How does a small antibody hold on to a surface that offers a few greasy side chains, some positive charges and exposed backbone at the end of a helix? Hydrophobic groups need a close fit, while polar groups need partners that repay them for leaving water. That is the problem a nanobody faces on this bacterial methylmalonyl-CoA mutase family protein.

Target sequence: MKKYKKILLAKMGLDCHDTGIVTMAQLLRDAGFEVIYLGLHNTPEKVLRIAQDEDVSVIGISFLSGQHLVQMKKLMDLINQSQDKFIVLAGGVIPKEDIPKLLNLGVARVFGPGTMSSEIAGFIQGTL

Starting nanobody: EVQLVESGGGLVQAGGSLRLSCVASGIVRLSKLLAWYRQPPGNERDWVATILRSETEYADSVKGRFTVSRDNAKNTLYLQMNSLEPEDTATYYCWDNVLRIWGQGTLVTVSS

Folding the sequences together gives this model.
Amino acid sequence: MKKYKKILLAKMGLDCHDTGIVTMAQLLRDAGFEVIYLGLHNTPEKVLRIAQDEDVSVIGISFLSGQHLVQMKKLMDLINQSQDKFIVLAGGVIPKEDIPKLLNLGVARVFGPGTMSSEIAGFIQGTL
Amino acid sequence: EVQLVESGGGLVQAGGSLRLSCVASGIVRLSKLLAWYRQPPGNERDWVATILRSETEYADSVKGRFTVSRDNAKNTLYLQMNSLEPEDTATYYCWDNVLRIWGQGTLVTVSS
């Protein structure tokens, strides 16, 4: 495990709202992380390919429009078939009843709306 | 190849307690981000608890009854299960989220 984390942030599927994740990317960069933000409408295959190519330690996916279970299942299935060691985080607007479902898929932590960047940074740093 | 090894499962009556343990094989240290999952017979694997260093989170169904902890000196993750109910019957797995490795599982059977 690397001493510091390179983080991939993305939105997948039809979610078209990225103001919060763009702000979070910059706040995490200010906290000292190397952050790659992929933008909108990424497929699970693209997210995995770029995570591998960039040798990231953390994949963070933000959801606003309700596709979190379908898209995250696809991504986690691909990751579970690989030999890669990623910590996968989910964030954004996720109904409380869906949080355990994401954790069942192997997501390490789910962050709700309004989570401070310091909380996310502290979580990632705590995995060292 | 590194494996996680769970132990402490068995048959217990409802209302009883068990303590599960998880260690890594060989010289590998467990990471800071660990979890317990369980798979009831004929069902999918469910998240039970996560520990990051000393910070813990629990599924609603076990909160107040189960306690996850770690002993860094013994390189061991624990799950203390109290007030067991028949619906807690499952194979319990430990998961190292950083190393992305699972244990083989330990069966817990809770009889009424």

All structures and binding effects here come from computation rather than experiment. Numbering runs sequentially along each chain, not by an antibody scheme. Every change is to the nanobody, and each variant is built on and compared with the current lead, initially the starting sequence.

## Variant 1: L33Y+V98T+R100Y

In CDR1, L33 packs against target F123 and T127. In CDR3, V98 grazes target K85, I87 and T127, while R100 lies against K85 and F86 and hydrogen-bonds to N80 and the F86 backbone. What happens with two tyrosines and a threonine?

Prediction: Affinity falls sharply. The model finds no reliable binding pose, and the blame cannot be assigned to one change.

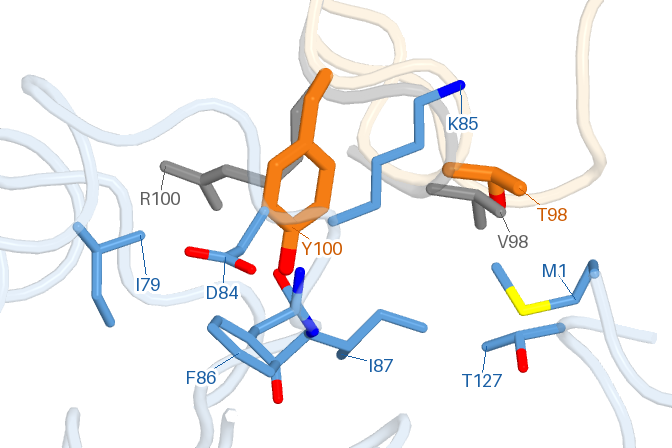
R100Y and V98T, laid onto the earlier pose near target K85, F86 and I87, with old side chains gray, new ones orange and target residues blue. The close-ups each come from a single predicted structure, whose polar contacts are dashed; some don't hold up in repeat predictions, and the text doesn't count them.

## Variant 2: L52M+N97Q

L52, in CDR2, rests on target F123, G126 and T127 at the helix end. N97, in CDR3, touches target A108. Do longer residues of similar chemistry suit them?

Prediction: The pair is strongly deleterious. The placement of the nanobody becomes uncertain, and either change could be responsible.

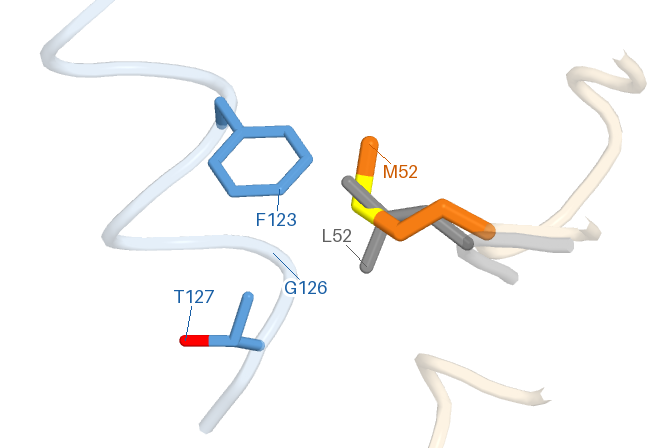
L52M beside target F123, G126 and T127.

## Variant 3: L52M

How does methionine alone fare in place of the leucine on target F123, G126 and T127?

Prediction: It comes out far behind, again without a dependable pose. L52M is enough to do the damage, so hydrophobicity alone does not seem to satisfy this position.

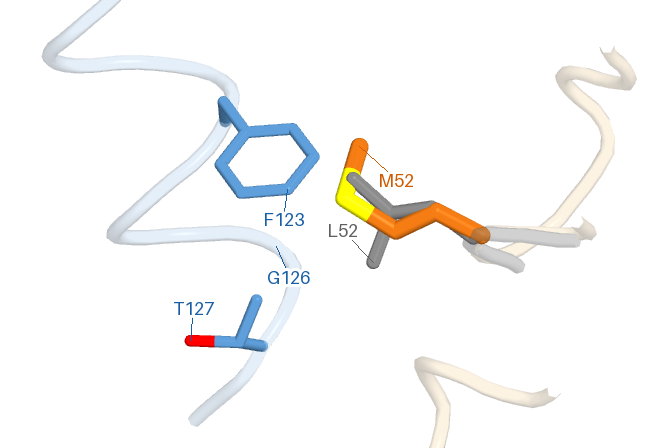
L52M on its own, with target F123, G126 and T127.

## Variant 4: V98L+R100K

V98 sits loosely by target K85, I87 and T127, and R100 bonds to target N80 and the F86 backbone. What do a larger hydrophobe and a different cation bring?

Prediction: Binding is greatly reduced, and no clear complex emerges. Lysine keeps the charge but lacks arginine's broad hydrogen-bonding head, and leucine may crowd its neighbors. The two effects are not separated.

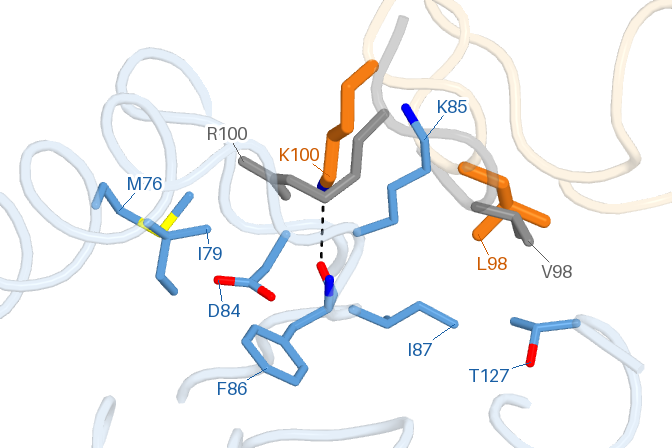
R100K and V98L near target K85, F86, I87 and T127.

## Variant 5: N97M

N97 presents a polar amide to the methyl group of target A108. How does methionine compare?

Prediction: Affinity rises, and this variant becomes the current lead. M97 still packs on A108, although R100 loses its packing against target F86. A nonpolar side chain probably suits alanine better, since a methyl group cannot replace the hydrogen bonds an amide makes with water.

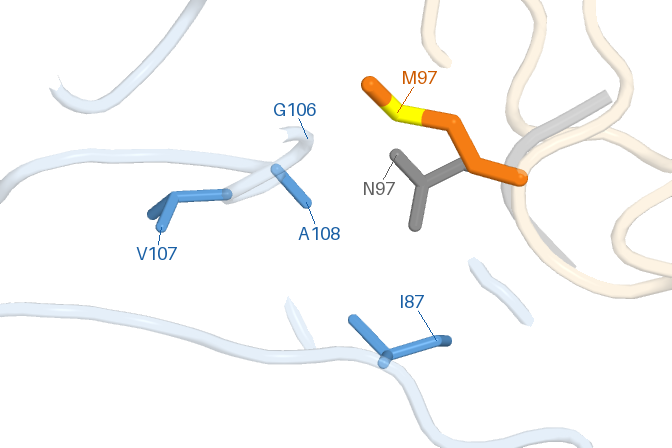
N97M among target I87, G106, V107 and A108.

## Variant 6: L33I

In the current lead, L33 contacts target I87, F123 and T127. Does it matter where its side chain branches?

Prediction: The isomer is expected to reduce affinity severely, and the pose is no longer trustworthy. Isoleucine is just as greasy, which suggests that this patch depends on leucine's shape.

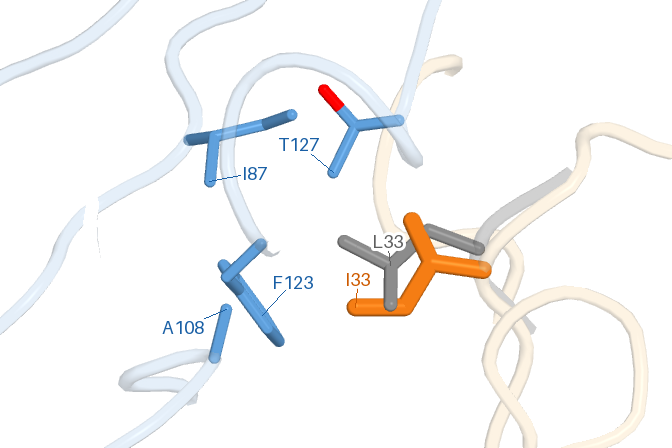
L33I facing target I87, F123 and T127.

## Variant 7: R100L

R100 now packs on target K85 and keeps its bonds to N80 and the F86 backbone. What if leucine takes its place?

Prediction: Affinity drops steeply, with no settled binding mode. Leucine cannot make side-chain hydrogen bonds and may be too short to compensate through packing.

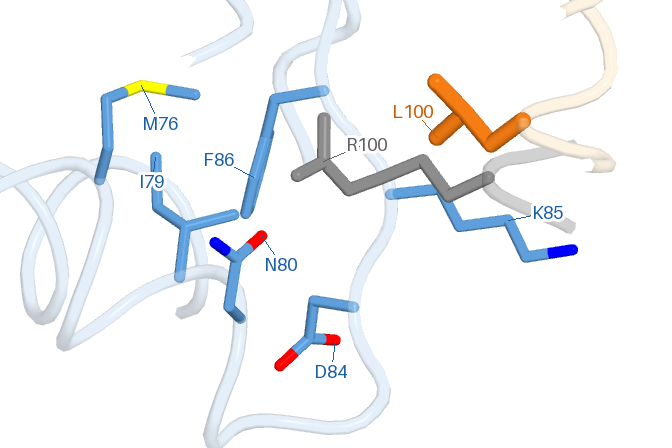
R100L near target N80, K85 and F86.

## Variant 8: L52F

L52 still lies on target F123, G126 and T127. How does an aromatic ring do here?

Prediction: This variant trails the current lead by a wide margin and cannot be placed with confidence. The ring may be too bulky so close to the helix backbone.

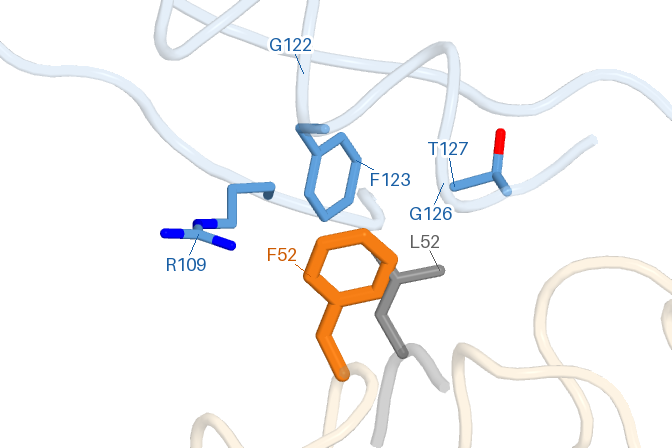
L52F beside target F123, G126 and T127.

## Variant 9: K32L

K32, in CDR1, bonded to the target L128 backbone in the starting design but now only brushes G126, T127 and L128. What is the effect of making it hydrophobic?

Prediction: The change is highly deleterious and leaves the pose in doubt. Such light contacts do not explain so large a loss.

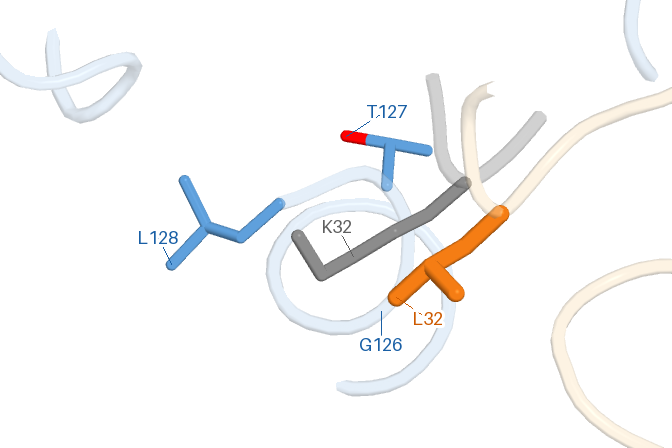
K32L near target G126, T127 and L128.

## Variant 10: R53D+R100H

R53, in CDR2, packs on target G126 and hydrogen-bonds to the backbone of G126 and L128. R100 bonds to target N80 and F86 and leans on K85. What follows when both arginines are replaced?

Prediction: Binding is much reduced. D53 makes no lasting contact, and H100 keeps only the packing on K85. A helix's C-terminal end exposes carbonyl oxygens, which should suit arginine's donors better than aspartate's negative charge, though both changes may contribute.

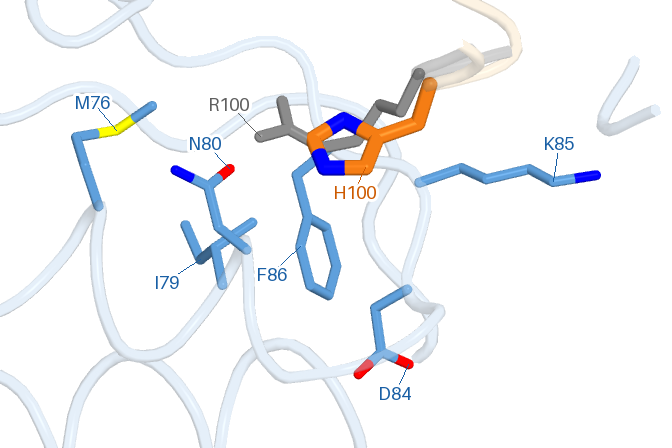
R100H near target N80, K85 and F86.

## Variant 11: K32Q+L52R+M97Y

K32 skims the target's last residues, L52 covers target F123, G126 and T127, and M97 meets target A108. How does a more polar trio perform?

Prediction: It comes out well behind. Q32 makes only glancing contact and Y97 stays on A108. R52 packs on F123 but brings its charge close to target R109, a plausible source of repulsion. L33 also loses target I87, and R53 its bond to target L128.

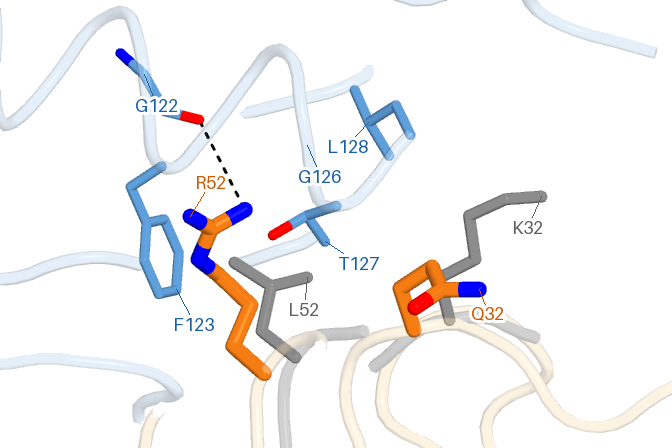
L52R and K32Q by target F123, G126, T127 and L128.

## Variant 12: L33G

L33 spans target I87, F123 and T127. What happens with no side chain there?

Prediction: Affinity falls heavily, and no convincing pose remains. Glycine probably leaves a hydrophobic gap and may also loosen the loop.

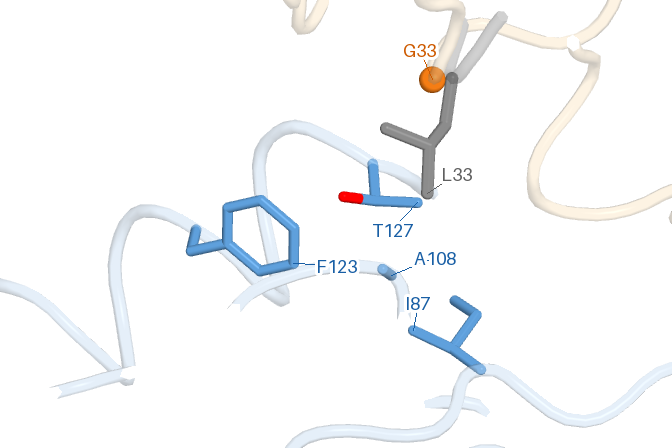
L33G opposite target I87, F123 and T127.

## Variant 13: L52N+M97F+R100Y

L52 packs on the target's helix end, M97 on target A108, and R100 on target K85, with bonds to N80 and the F86 backbone. What do an amide and two rings make of these sites?

Prediction: The combination is beneficial and becomes the current lead. N52 packs on target F123 and G126 and hydrogen-bonds to the backbone of F123 and T127. F97 stays on A108. Y100 gives up the N80 bond, keeps the F86 backbone bond and packs on I79, K85 and F86.

Asparagine is close to leucine in size but can satisfy backbone groups, while tyrosine offers a broad face for packing. Both may help, but no change is isolated. R100Y also appeared in variant 1, so that loss may have come from its companions.

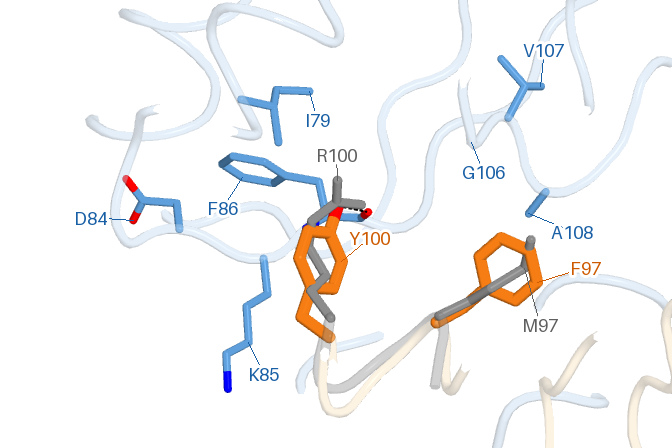
R100Y and M97F near target I79, K85, F86 and A108.

## Variant 14: N52F+L99Q+Y100Q

N52 bonds to the target's helix backbone. In CDR3, the L99 backbone bonds to target K85, and Y100 covers target I79, K85 and F86. How do a ring at 52 and two glutamines compare?

Prediction: The set is expected to reduce affinity greatly. F52 packs on the helix without hydrogen bonds, Q99 hardly reaches K85, and Q100 holds K85 and F86 but loses I79. V98 gains packing on target T127, while K32 loses the contacts it had recovered with T127 and L128. The lost bonds and packing probably share the blame.

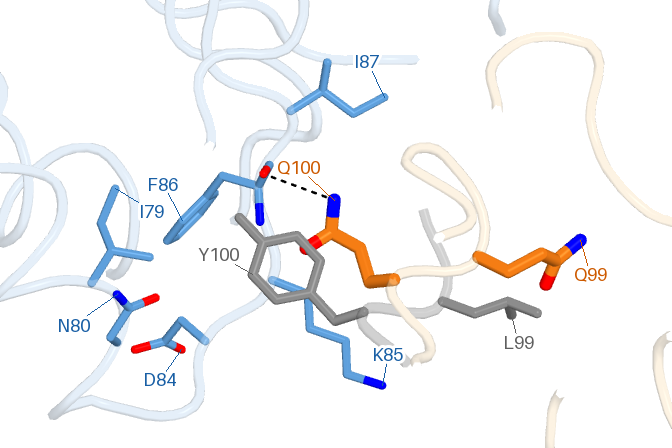
Y100Q and L99Q near target I79, K85 and F86.

## Variant 15: E57F+L99R

E57, in CDR2, forms a salt bridge with target R109, and L99 bonds through its backbone to target K85. What comes of phenylalanine and arginine here?

Prediction: Binding is improved, making this the current lead. F57 packs on target R109 and F123, and R99 keeps the backbone bond. N52 gains packing and a hydrogen bond with target T127, and R53 adds a backbone-to-backbone bond with target G126. N52 no longer packs on F123, and K32 lets go of target L128.

A ring lying against arginine and phenylalanine may be worth more than a salt bridge competing with water, although L99R could also contribute.

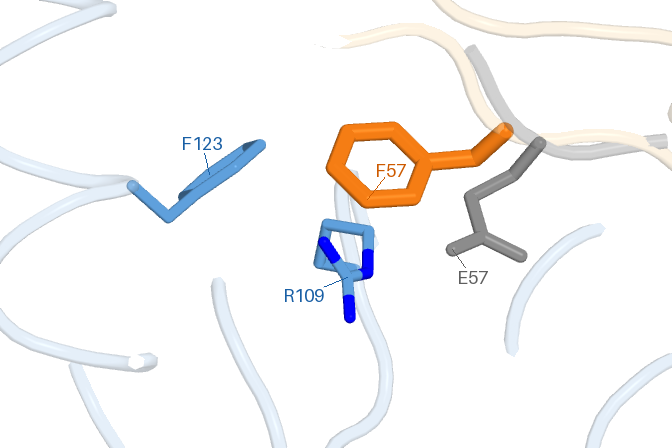
E57F beside target R109 and F123.

## Variant 16: N52F+Y100R

N52 bonds to target T127 and the F123 backbone, and Y100 packs on target I79, K85 and F86. What happens with phenylalanine at 52 and the original arginine at 100?

Prediction: Affinity falls a long way. R100 regains target N80 but loses packing on I79 and F86. F52 touches F123 and G126 without hydrogen bonds, and R53 loses its hold on target Q125 and G126. Every variant with F52 fares badly, making it the likelier culprit.

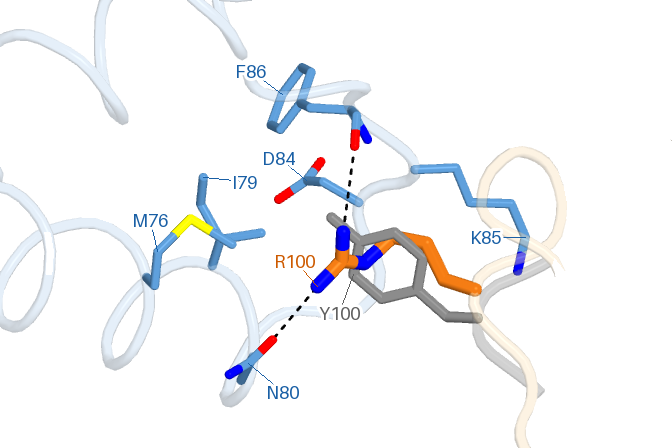
Y100R near target I79, N80, K85 and F86.

## What this target wants

The best design is variant 15, which carries L52N+E57F+N97F+L99R+R100Y relative to the start. Its modelled interface is confident and its predicted binding is far better.

Final nanobody: EVQLVESGGGLVQAGGSLRLSCVASGIVRLSKLLAWYRQPPGNERDWVATINRSETFYADSVKGRFTVSRDNAKNTLYLQMNSLEPEDTATYYCWDFVRYIWGQGTLVTVSS

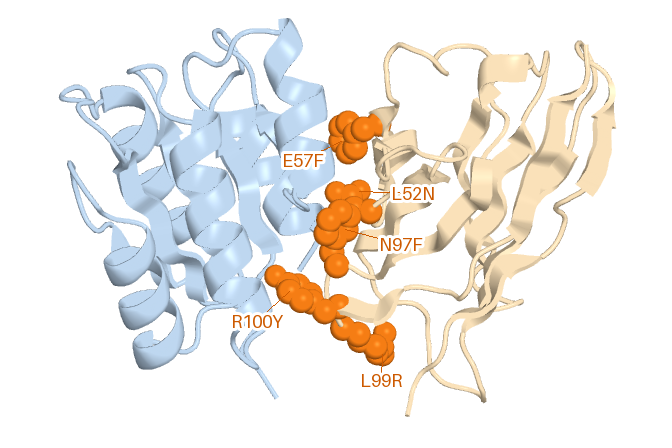
The final complex, with the target pale blue, the nanobody pale orange and side chains that differ from the start as orange spheres.

At the target's helix end, the predictions favor hydrogen-bond donors: a compact asparagine at binder position 52 and arginine at 53. Beside them, they favor leucine at 33 against target I87, F123 and T127, and phenylalanine at 57 across target R109 and F123.

In CDR3, they favor a nonpolar side chain at 97 on target A108, and tyrosine at 100 over target I79, K85 and F86. Position 99 holds target K85 through its backbone. Among the gains, only N97M was tested alone, so the rest are supported as combinations.

The framework takes part too, though it was never varied. Binder Y37 and W47 engage target L103, D46 and W47 bond to target N104, and D60 pairs with target K96.

The predictions argue against methionine or phenylalanine at 52, isoleucine or glycine at 33, and leucine at 32 or 100. More tentatively, they disfavor a positive charge near target R109 and a negative one at the helix end. They favor side chains that fit the hydrophobic patches closely and give the exposed backbone a partner.